The binder covers a patch of helix and loop on a helix-turn-helix protein from Acidaminococcaceae. A run of arginine and lysine side chains makes much of this surface basic, with tyrosines, a glutamate and a leucine alongside. All structures and binding effects described here are computed predictions, not experimental measurements.

Target sequence: MTKINMKTLTIKQEDRNPNSTESIAYRLNYIIRKRRYTAKEVASLTEDKTRGLKPISPATISLYINGKSAPNHSYTRRLARVLNVDPSWLSCDLPFDWINKPKQTPEVTELIEIYGRLNVKMQKNIMETARIAIAAMQNETNDKKNTDR

Starting antibody Fv: VH: DVQLQESGPSLVKPSQTLSLTCSVTGDSISLGAWSWIRKFPGNRLEYMGYVNPNGITNYNPSLKSRISITRDTSKNQYYLDLNSVTTEDTATYYCANEDPTYWGQGTLVTVSA VL: DIVLTQSPATLSVTPGNSVSLSCRASQSIGYELHWYQQKSHESPRLLIKYTSQRTSGIPSRFRGRGRGTRFRLSINSVETEDFGMYFCQQDFSLLLTFGGGTKLEIK

The predicted pose of the binder on its target:
């Protein structure tokens, strides 16, 4: 996977600035509020008993939001999973406006992982099948628009 | 493209329950927060409440004893129930996503005897 | 409860002139103030997010500014398609609130 480095090269001491969209502090607070969570809810959702991971405390999340501390790579990935965002977006390796992409369902996430494991021939077959499905769906949508409601 | 469409009755009698459905296409309702917003005659907008990705709800305090927002993720739909309506609940009701950037077309619900 | 007060309630303008709409918050909300346009028979449309950031497809004649409790939306050289209702909205709190609106109408 090719990294996009142009914007990440400009993100430095502002990583903890809670008033900058190019900081983890700002982005974490932004997404928690956009998803209509409380810090307590996010904290409890970071628990993973199957991996033996204790929840990240609400106090720790508050420190992150206020820029008093920053999550490490592991905590960033756990928070991103709970908040349904790309960990690279949360860590400011991606531009802020990339959060506007449609959210991925668990099924779409699995599809992306499967696709990446396929050889090039099978990747092409999957893409052709998807393109045919989209065309068929758009013809159905046009028929509904032409039908008297 | 995310699309939202409200459906439900356009006329409800006082003291009854107003029930609306929002059907969402182009996004999964389980991954974001979803809201109900209404516009009264005279163009005042009121945020009614939301359901978050974990299924937890929060309601405008002025409505808290009367409002219920629920969802059915298998149908990709979420719902508004507003109990004990009066003529003051006459409004255009919108469903909307979390920003909100995507709104339904709105449905006018009139409460009258 | 965060109250947003918009003024004026109605603003009459000749196309080609410029206008400025005001929104005042009952407490500081930082930059967490957004602007919506609603034309007759349409749903609200997000114009400006986070005080000053135009959303995709919004013409540069729409400009937002402000911070804290005082916010303004400017429309330079108003066009005929700009007439309608304008609302400010805050998401500083989990429960959103809207301003009372400003009606922009032809003079």
């Amino acid at each position: 996977m090719t990294k996009i480095n142009m914007k990440t090269l400009t993100i430095k001491q502002e990583d903890r600035n809670p008033n900058s969209t190019e900081s983890i502090a700002y982005r974490l607070n932004y997404i928690i509020r956009k998803r209509r969570y409380t810090a307590k809810e996010v904290a409890s959702l970071t628990e993973d008993k199957t991996r033996g991971l204790k929840p990240i405390s609400p106090a720790t999340i508050s420190l992150y939001i206020n820029g008093k501390s920053a999550p490490n790579h592991s905590y960033t990935r756990r928070l991103a999973r709970v908040l349904n965002v790309d960990p690279s977006w949360l860590s400011c390796d991606l531009p802020f406006d990339w959060i506007n992409k449609p959210k991925q369902t668990p099924e779409v996430t699995e599809l992306i992982e499967i696709y990446g494991r396929l050889n090039v021939k099978m990747q092409k077959n999957i893409m052709e099948t998807a393109r045919i499905a989209i065309a068929a769906m758009q013809n159905e949508t046009n028929d509904k628009k032409n039908t008297d409601r | 493209d995310v699309q939202l469409q409200e459906s439900g009755p356009s006329l409800v009698k006082p003291s009854q329950t107003l029930s609306l459905t929002c059907s969402v296409t182009g996004d999964s309702i389980s991954l974001g927060a979803w809201s109900w917003i209404r516009k009264f005659p005279g163009n005042r907008l009121e945020y009614m409440g939301y359901v978050n990705p974990n299924g937890i709800t929060n309601y405008n305090p002025s409505l808290k004893s009367r409002i219920s927002i629920t969802r059915d993720t298998s149908k990709n739909q979420y719902y508004l129930d507003l109990n004990s309506v009066t003529t003051e609940d006459t409004a255009t009701y919108y469903c909307a996503n979390e920003d909100p950037t995507y709104w339904g077309q709105g449905t006018l619900v009139t409460v009258s005897a | 409860d965060i109250v947003l007060t918009q003024s004026p309630a109605t603003l009459s303008v000749t196309p080609g002139n410029s206008v400025s709409l005001s929104c005042r918050a009952s407490q500081s909300i930082g930059y967490e103030l957004h602007w919506y346009q609603q034309k007759s028979h349409e749903s609200p449309r997000l114009l400006i997010k986070y005080t000053s950031q135009r959303t995709s497809g919004i013409p540069s004649r729409f400009r937002g500014r402000g911070r804290g409790t005082r916010f303004r939306l400017s429309i330079n050289s108003v066009e005929t398609e700009d007439f309608g209702m304008y609302f400010c909205q805050q998401d500083f709190s989990l429960l959103l609130t809207f301003g009372g609106g400003t009606k922009l109408e032809i003079k």

Numbering is sequential along each chain. Binder residues are marked VH or VL, and unmarked residues belong to the target. Initially, VH CDR2 lies against R36, Y37, E41 and L45, acidic residues of VH CDR3 pair with K34 and R35, and VL meets Y30, R33 and R36. Each variant is compared with the parent sequence, the best design up to that point.

## Variant 1

VH Y50→F + VH N52→F is predicted to bind far worse and is dropped. In the parent sequence, VH Y50 rests against R36, while VH N52 contacts R36 and Y37 and hydrogen-bonds to E41 and the R36 backbone. Phenylalanine cannot supply those bonds, a plausible cause, but the variant has no reliable binding geometry and neither substitution is tested alone.

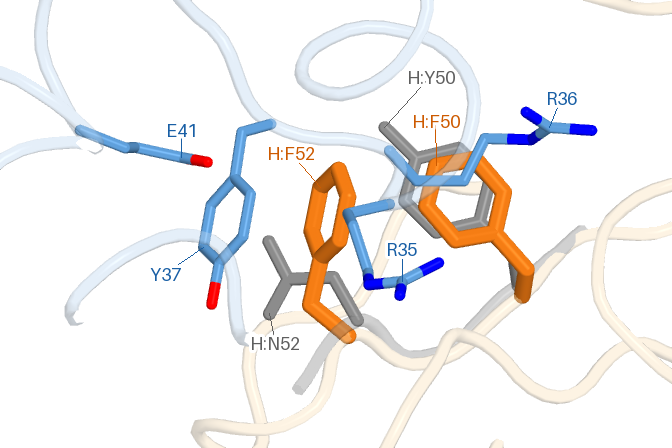
VH Y50→F + VH N52→F overlaid on the parent pose, with old side chains gray, new ones orange, and target R35, R36, Y37 and E41 blue. The close-ups each come from a single predicted structure, whose polar contacts are dashed; the description keeps to bonds found in a majority of the models.

## Variant 2

With VH G32→A + VL L94→H, computed binding goes down, so the parent sequence stays. VL L94 packs against R36 and makes a backbone hydrogen bond to it, whereas histidine only grazes Y37. VH A32 finds no stable contact where glycine brushes R35 and K103. The binder shifts, and VH N54 trades its L45 contact for a hydrogen bond to E41. A weaker hold on R36 may explain the decline, though either substitution could contribute.

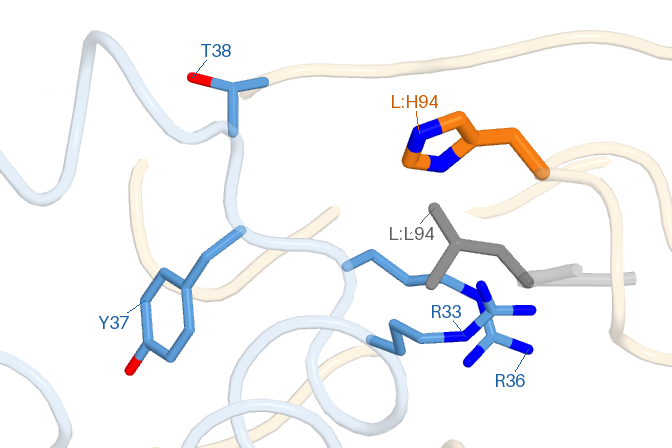
VL L94→H beside target R33, R36, Y37 and T38.

## Variant 3

VH I56→M leaves computed binding essentially unchanged and is not adopted. Both side chains lie against E41, suggesting that this contact accepts either a branched or a flexible nonpolar residue.

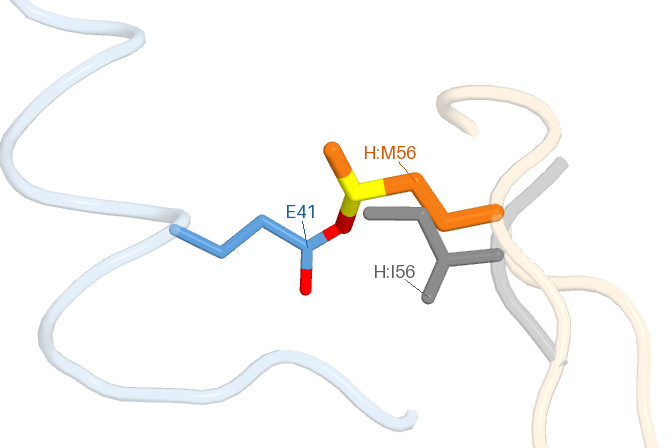
VH I56→M next to target E41.

## Variant 4

VH Y50→Q + VH N54→W is computed to be highly unfavorable and is discarded. The original residues contact R36 and L45, respectively, but the variant cannot be placed on the target with confidence. This pair cannot distinguish the cost of losing the tyrosine ring from that of adding a bulky indole.

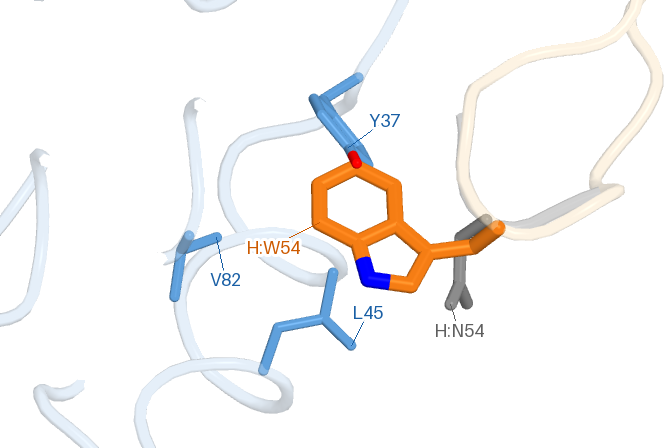
VH N54→W superimposed on the parent pose, with target Y37, L45 and V82.

## Variant 5

On its own, VH Y50→Q is predicted to diminish binding severely, and it is not kept. Again no dependable pose emerges. The flat tyrosine ring probably gives R36 a packing surface that flexible glutamine cannot. Because this substitution suffices for a large loss, variant 4 says little about tryptophan at VH position 54.

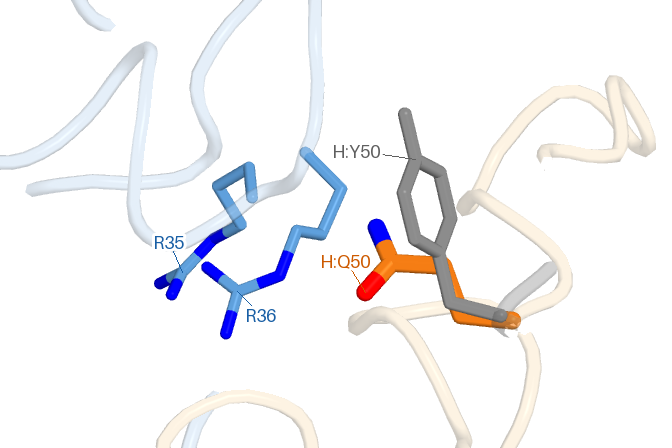
VH Y50→Q overlaid on the parent pose, near target R35 and R36.

## Variant 6

The modelled interface deteriorates sharply with VL L94→Y + VL L96→R, and the parent sequence stands. VL L94 normally holds R36 through packing and a backbone hydrogen bond, while VL L96 lies just within its reach. The new contacts are too uncertain to read. Arginine might repel R36, or tyrosine might crowd it.

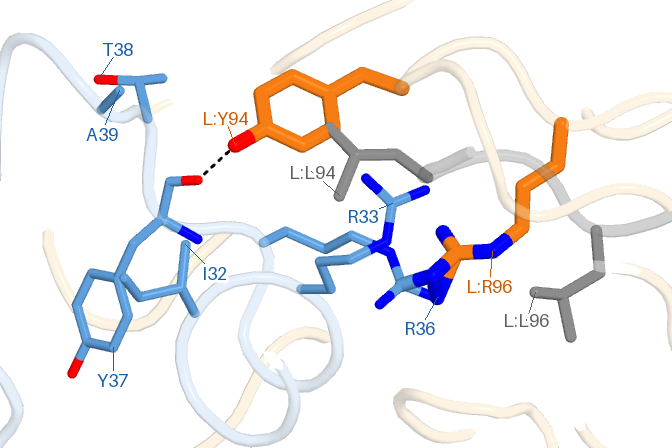
VL L94→Y + VL L96→R with target residues including R33, R36, Y37 and T38.

## Variant 7

VH N54→R + VL L96→A is predicted to bind about as well as the parent sequence, which is retained. VH R54 keeps the L45 contact and also reaches Y37. VL A96 loses the leucine's marginal contact with R36, while VL D91 gains a salt bridge to that arginine. The added contacts bring no net benefit, and the two substitutions could be neutral or offsetting.

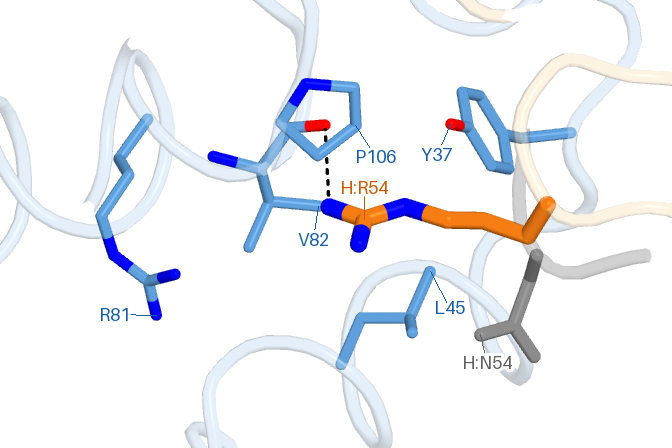
VH N54→R among target Y37, L45, R81, V82 and P106.

## Variant 8

VL E32→Y + VL F92→R is predicted to boost binding, and both substitutions enter the parent sequence. VL E32 forms a salt bridge with R33; the tyrosine instead packs against R33 and hydrogen-bonds to N29. VL R92 only skims R33, losing the backbone hydrogen bond made by phenylalanine. The contacts hint that a ring bearing a hydroxyl suits this site, but the gain belongs to the pair.

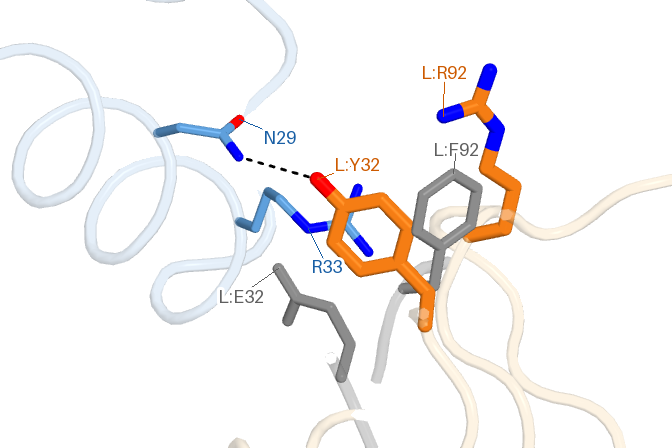
VL E32→Y + VL F92→R facing target N29 and R33.

## Variant 9

Computed binding goes down steeply for VH L31→T + VH E98→Y, which is set aside. VH T31 preserves a backbone hydrogen bond to R35 but loses the leucine's packing against N84. VH Y98 keeps its backbone bond to R36 and contacts K34 and R36, yet cannot replace the glutamate's salt bridges to K34 and R35.

The VH D99 bridge to K34 also disappears, as do the contacts of VH N54 with L45 and VL Y50 with Y30, although VL L94 gains T38. Lost charge pairing is a likely cause, but the VH E98 substitution is not isolated.

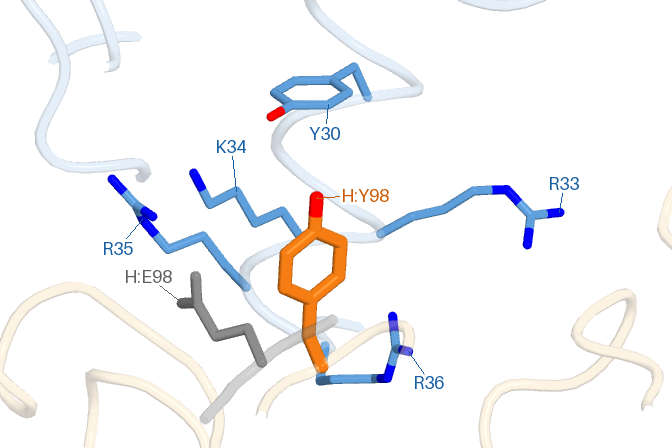
VH E98→Y alongside target Y30, R33, K34, R35 and R36.

## Variant 10

With VH N54→H, the modelled interface improves, and histidine is carried forward. Like asparagine it contacts L45, but it also packs against Y37 and hydrogen-bonds to it. The binder shifts, bringing VL L94 against T38 and taking VH L31 off N84. Arginine reaches both Y37 and L45 in variant 7 without a net gain, so the compact ring and its hydrogen bond may be what matter, although that comparison involves a second substitution.

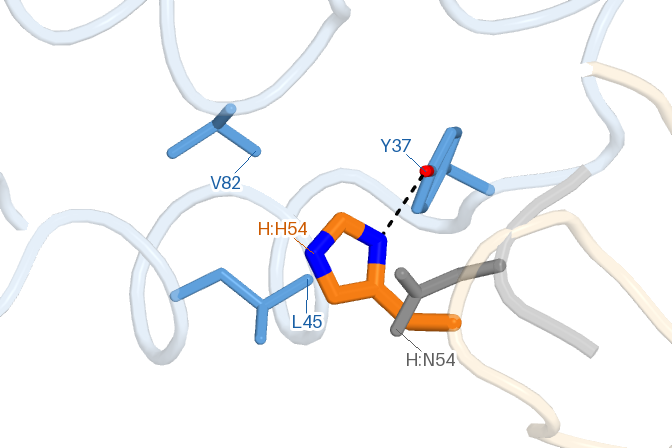
VH N54→H with target Y37, L45 and V82.

## Variant 11

VH Y50→W + VL Y50→Q is predicted to bind much worse and is not retained. Tryptophan still lies against R36, while VL Q50 loses a faint contact with Y30. In the altered pose, VH N52 leaves Y37, VH H54 loses its hydrogen bond to Y37, and VH D99 no longer pairs with K34. A new salt bridge from VH D27 to K103 and renewed packing of VH L31 against N84 do not compensate. The larger ring may displace the binder, though the VL substitution could also be responsible.

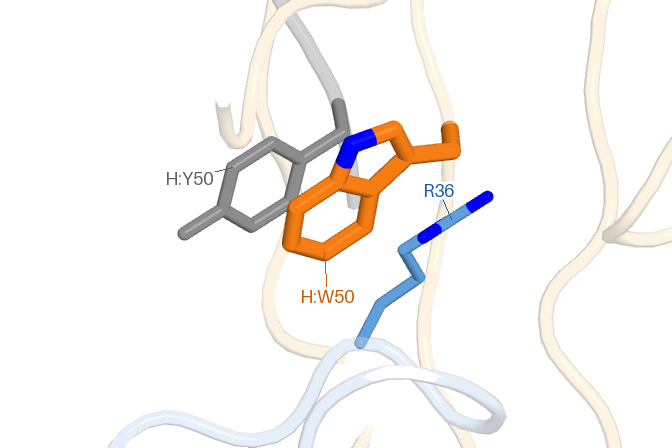
VH Y50→W beside target R36.

## Variant 12

VH G32→Y is computed to be favorable and joins the parent sequence. Glycine has no persistent target contact here, whereas tyrosine settles against R35 as the pose adjusts. The ring probably offers the long arginine side chain a broad surface, which the small alanine of variant 2 could not provide.

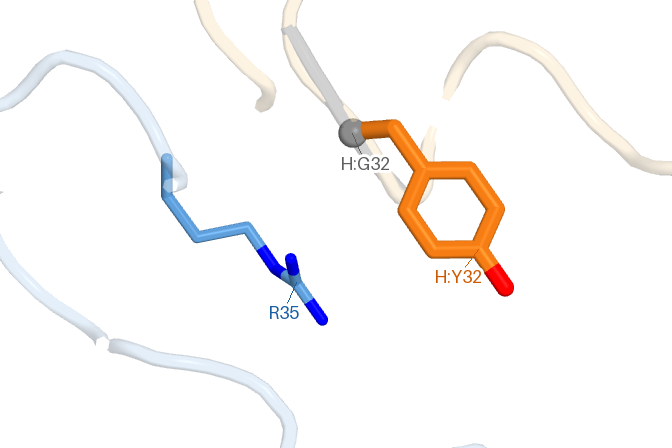
VH G32→Y near target R35, with the previous binder superimposed on the new pose.

## Variant 13

In the updated parent sequence, VH I56→M is computed to be roughly neutral, and isoleucine stays. Methionine keeps the E41 contact and now also reaches L45, but the extra packing apparently adds little.

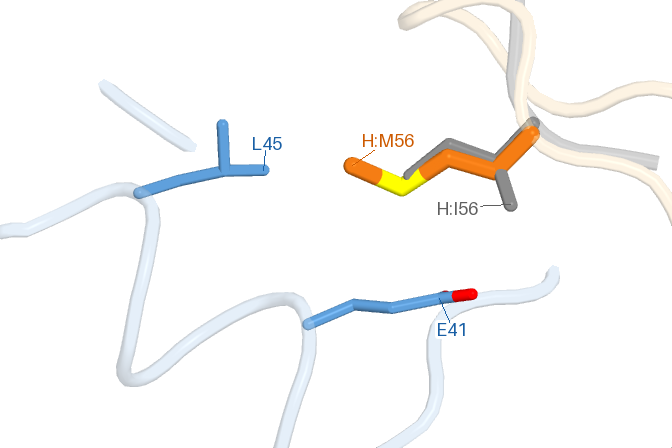
VH I56→M next to target E41 and L45.

## Variant 14

VH P53→Y + VL L94→F is predicted to diminish binding greatly and is dropped. In the parent sequence, VH P53 sits against R35 and Y37, and VL L94 against R36 and T38. The variant yields no trustworthy pose. Larger rings may not fit these sites, and removing proline may reshape VH CDR2, but the two effects cannot be separated.

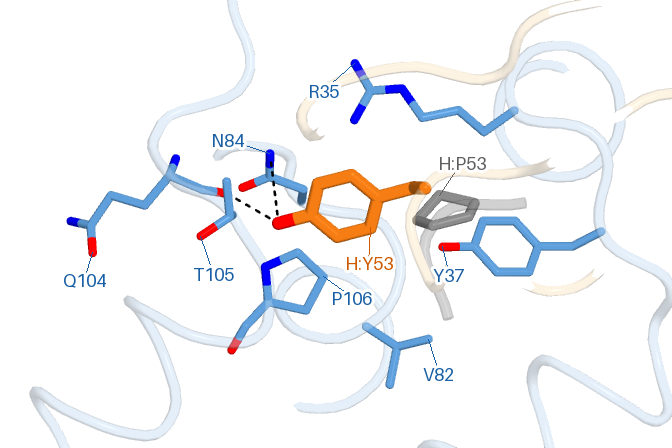
VH P53→Y with target residues including R35, Y37, V82 and N84.

## Final design and target preferences

The best design combines VL E32→Y + VL F92→R + VH N54→H + VH G32→Y. It is predicted to bind far better than the starting Fv, and its interface is modelled with confidence.

Final sequence: VH: DVQLQESGPSLVKPSQTLSLTCSVTGDSISLYAWSWIRKFPGNRLEYMGYVNPHGITNYNPSLKSRISITRDTSKNQYYLDLNSVTTEDTATYYCANEDPTYWGQGTLVTVSA VL: DIVLTQSPATLSVTPGNSVSLSCRASQSIGYYLHWYQQKSHESPRLLIKYTSQRTSGIPSRFRGRGRGTRFRLSINSVETEDFGMYFCQQDRSLLLTFGGGTKLEIK

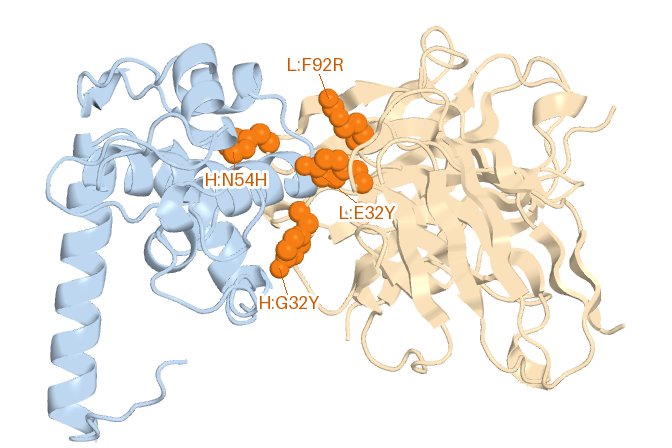
The whole final complex, with the target pale blue, the binder pale orange, and side chains that differ from the start as orange spheres.

The predictions favor a binder that meets the basic stretch from R33 to R36 with both carboxylates and aromatic rings. VH E98 pairs with K34 and R35, VH D99 with K34, and VL D91 with R33. Each arginine also has a tyrosine against it: VL Y32 at R33, VH Y32 at R35 and VH Y50 at R36. Around Y37, E41 and L45, the favored side chains are compact hydrogen-bonding ones, VH N52 and VH H54, flanking VH P53. VL L94 provides aliphatic packing against R36 and T38, and VH position 56 accepts isoleucine or methionine.

The clearest substitution to avoid is VH Y50→Q. On the less direct evidence of paired substitutions, the predictions also disfavor other aromatic residues at VH position 50, removal of the VH E98 charge, arginine at VL position 96, and aromatic rings in place of VH N52, VH P53 or VL L94.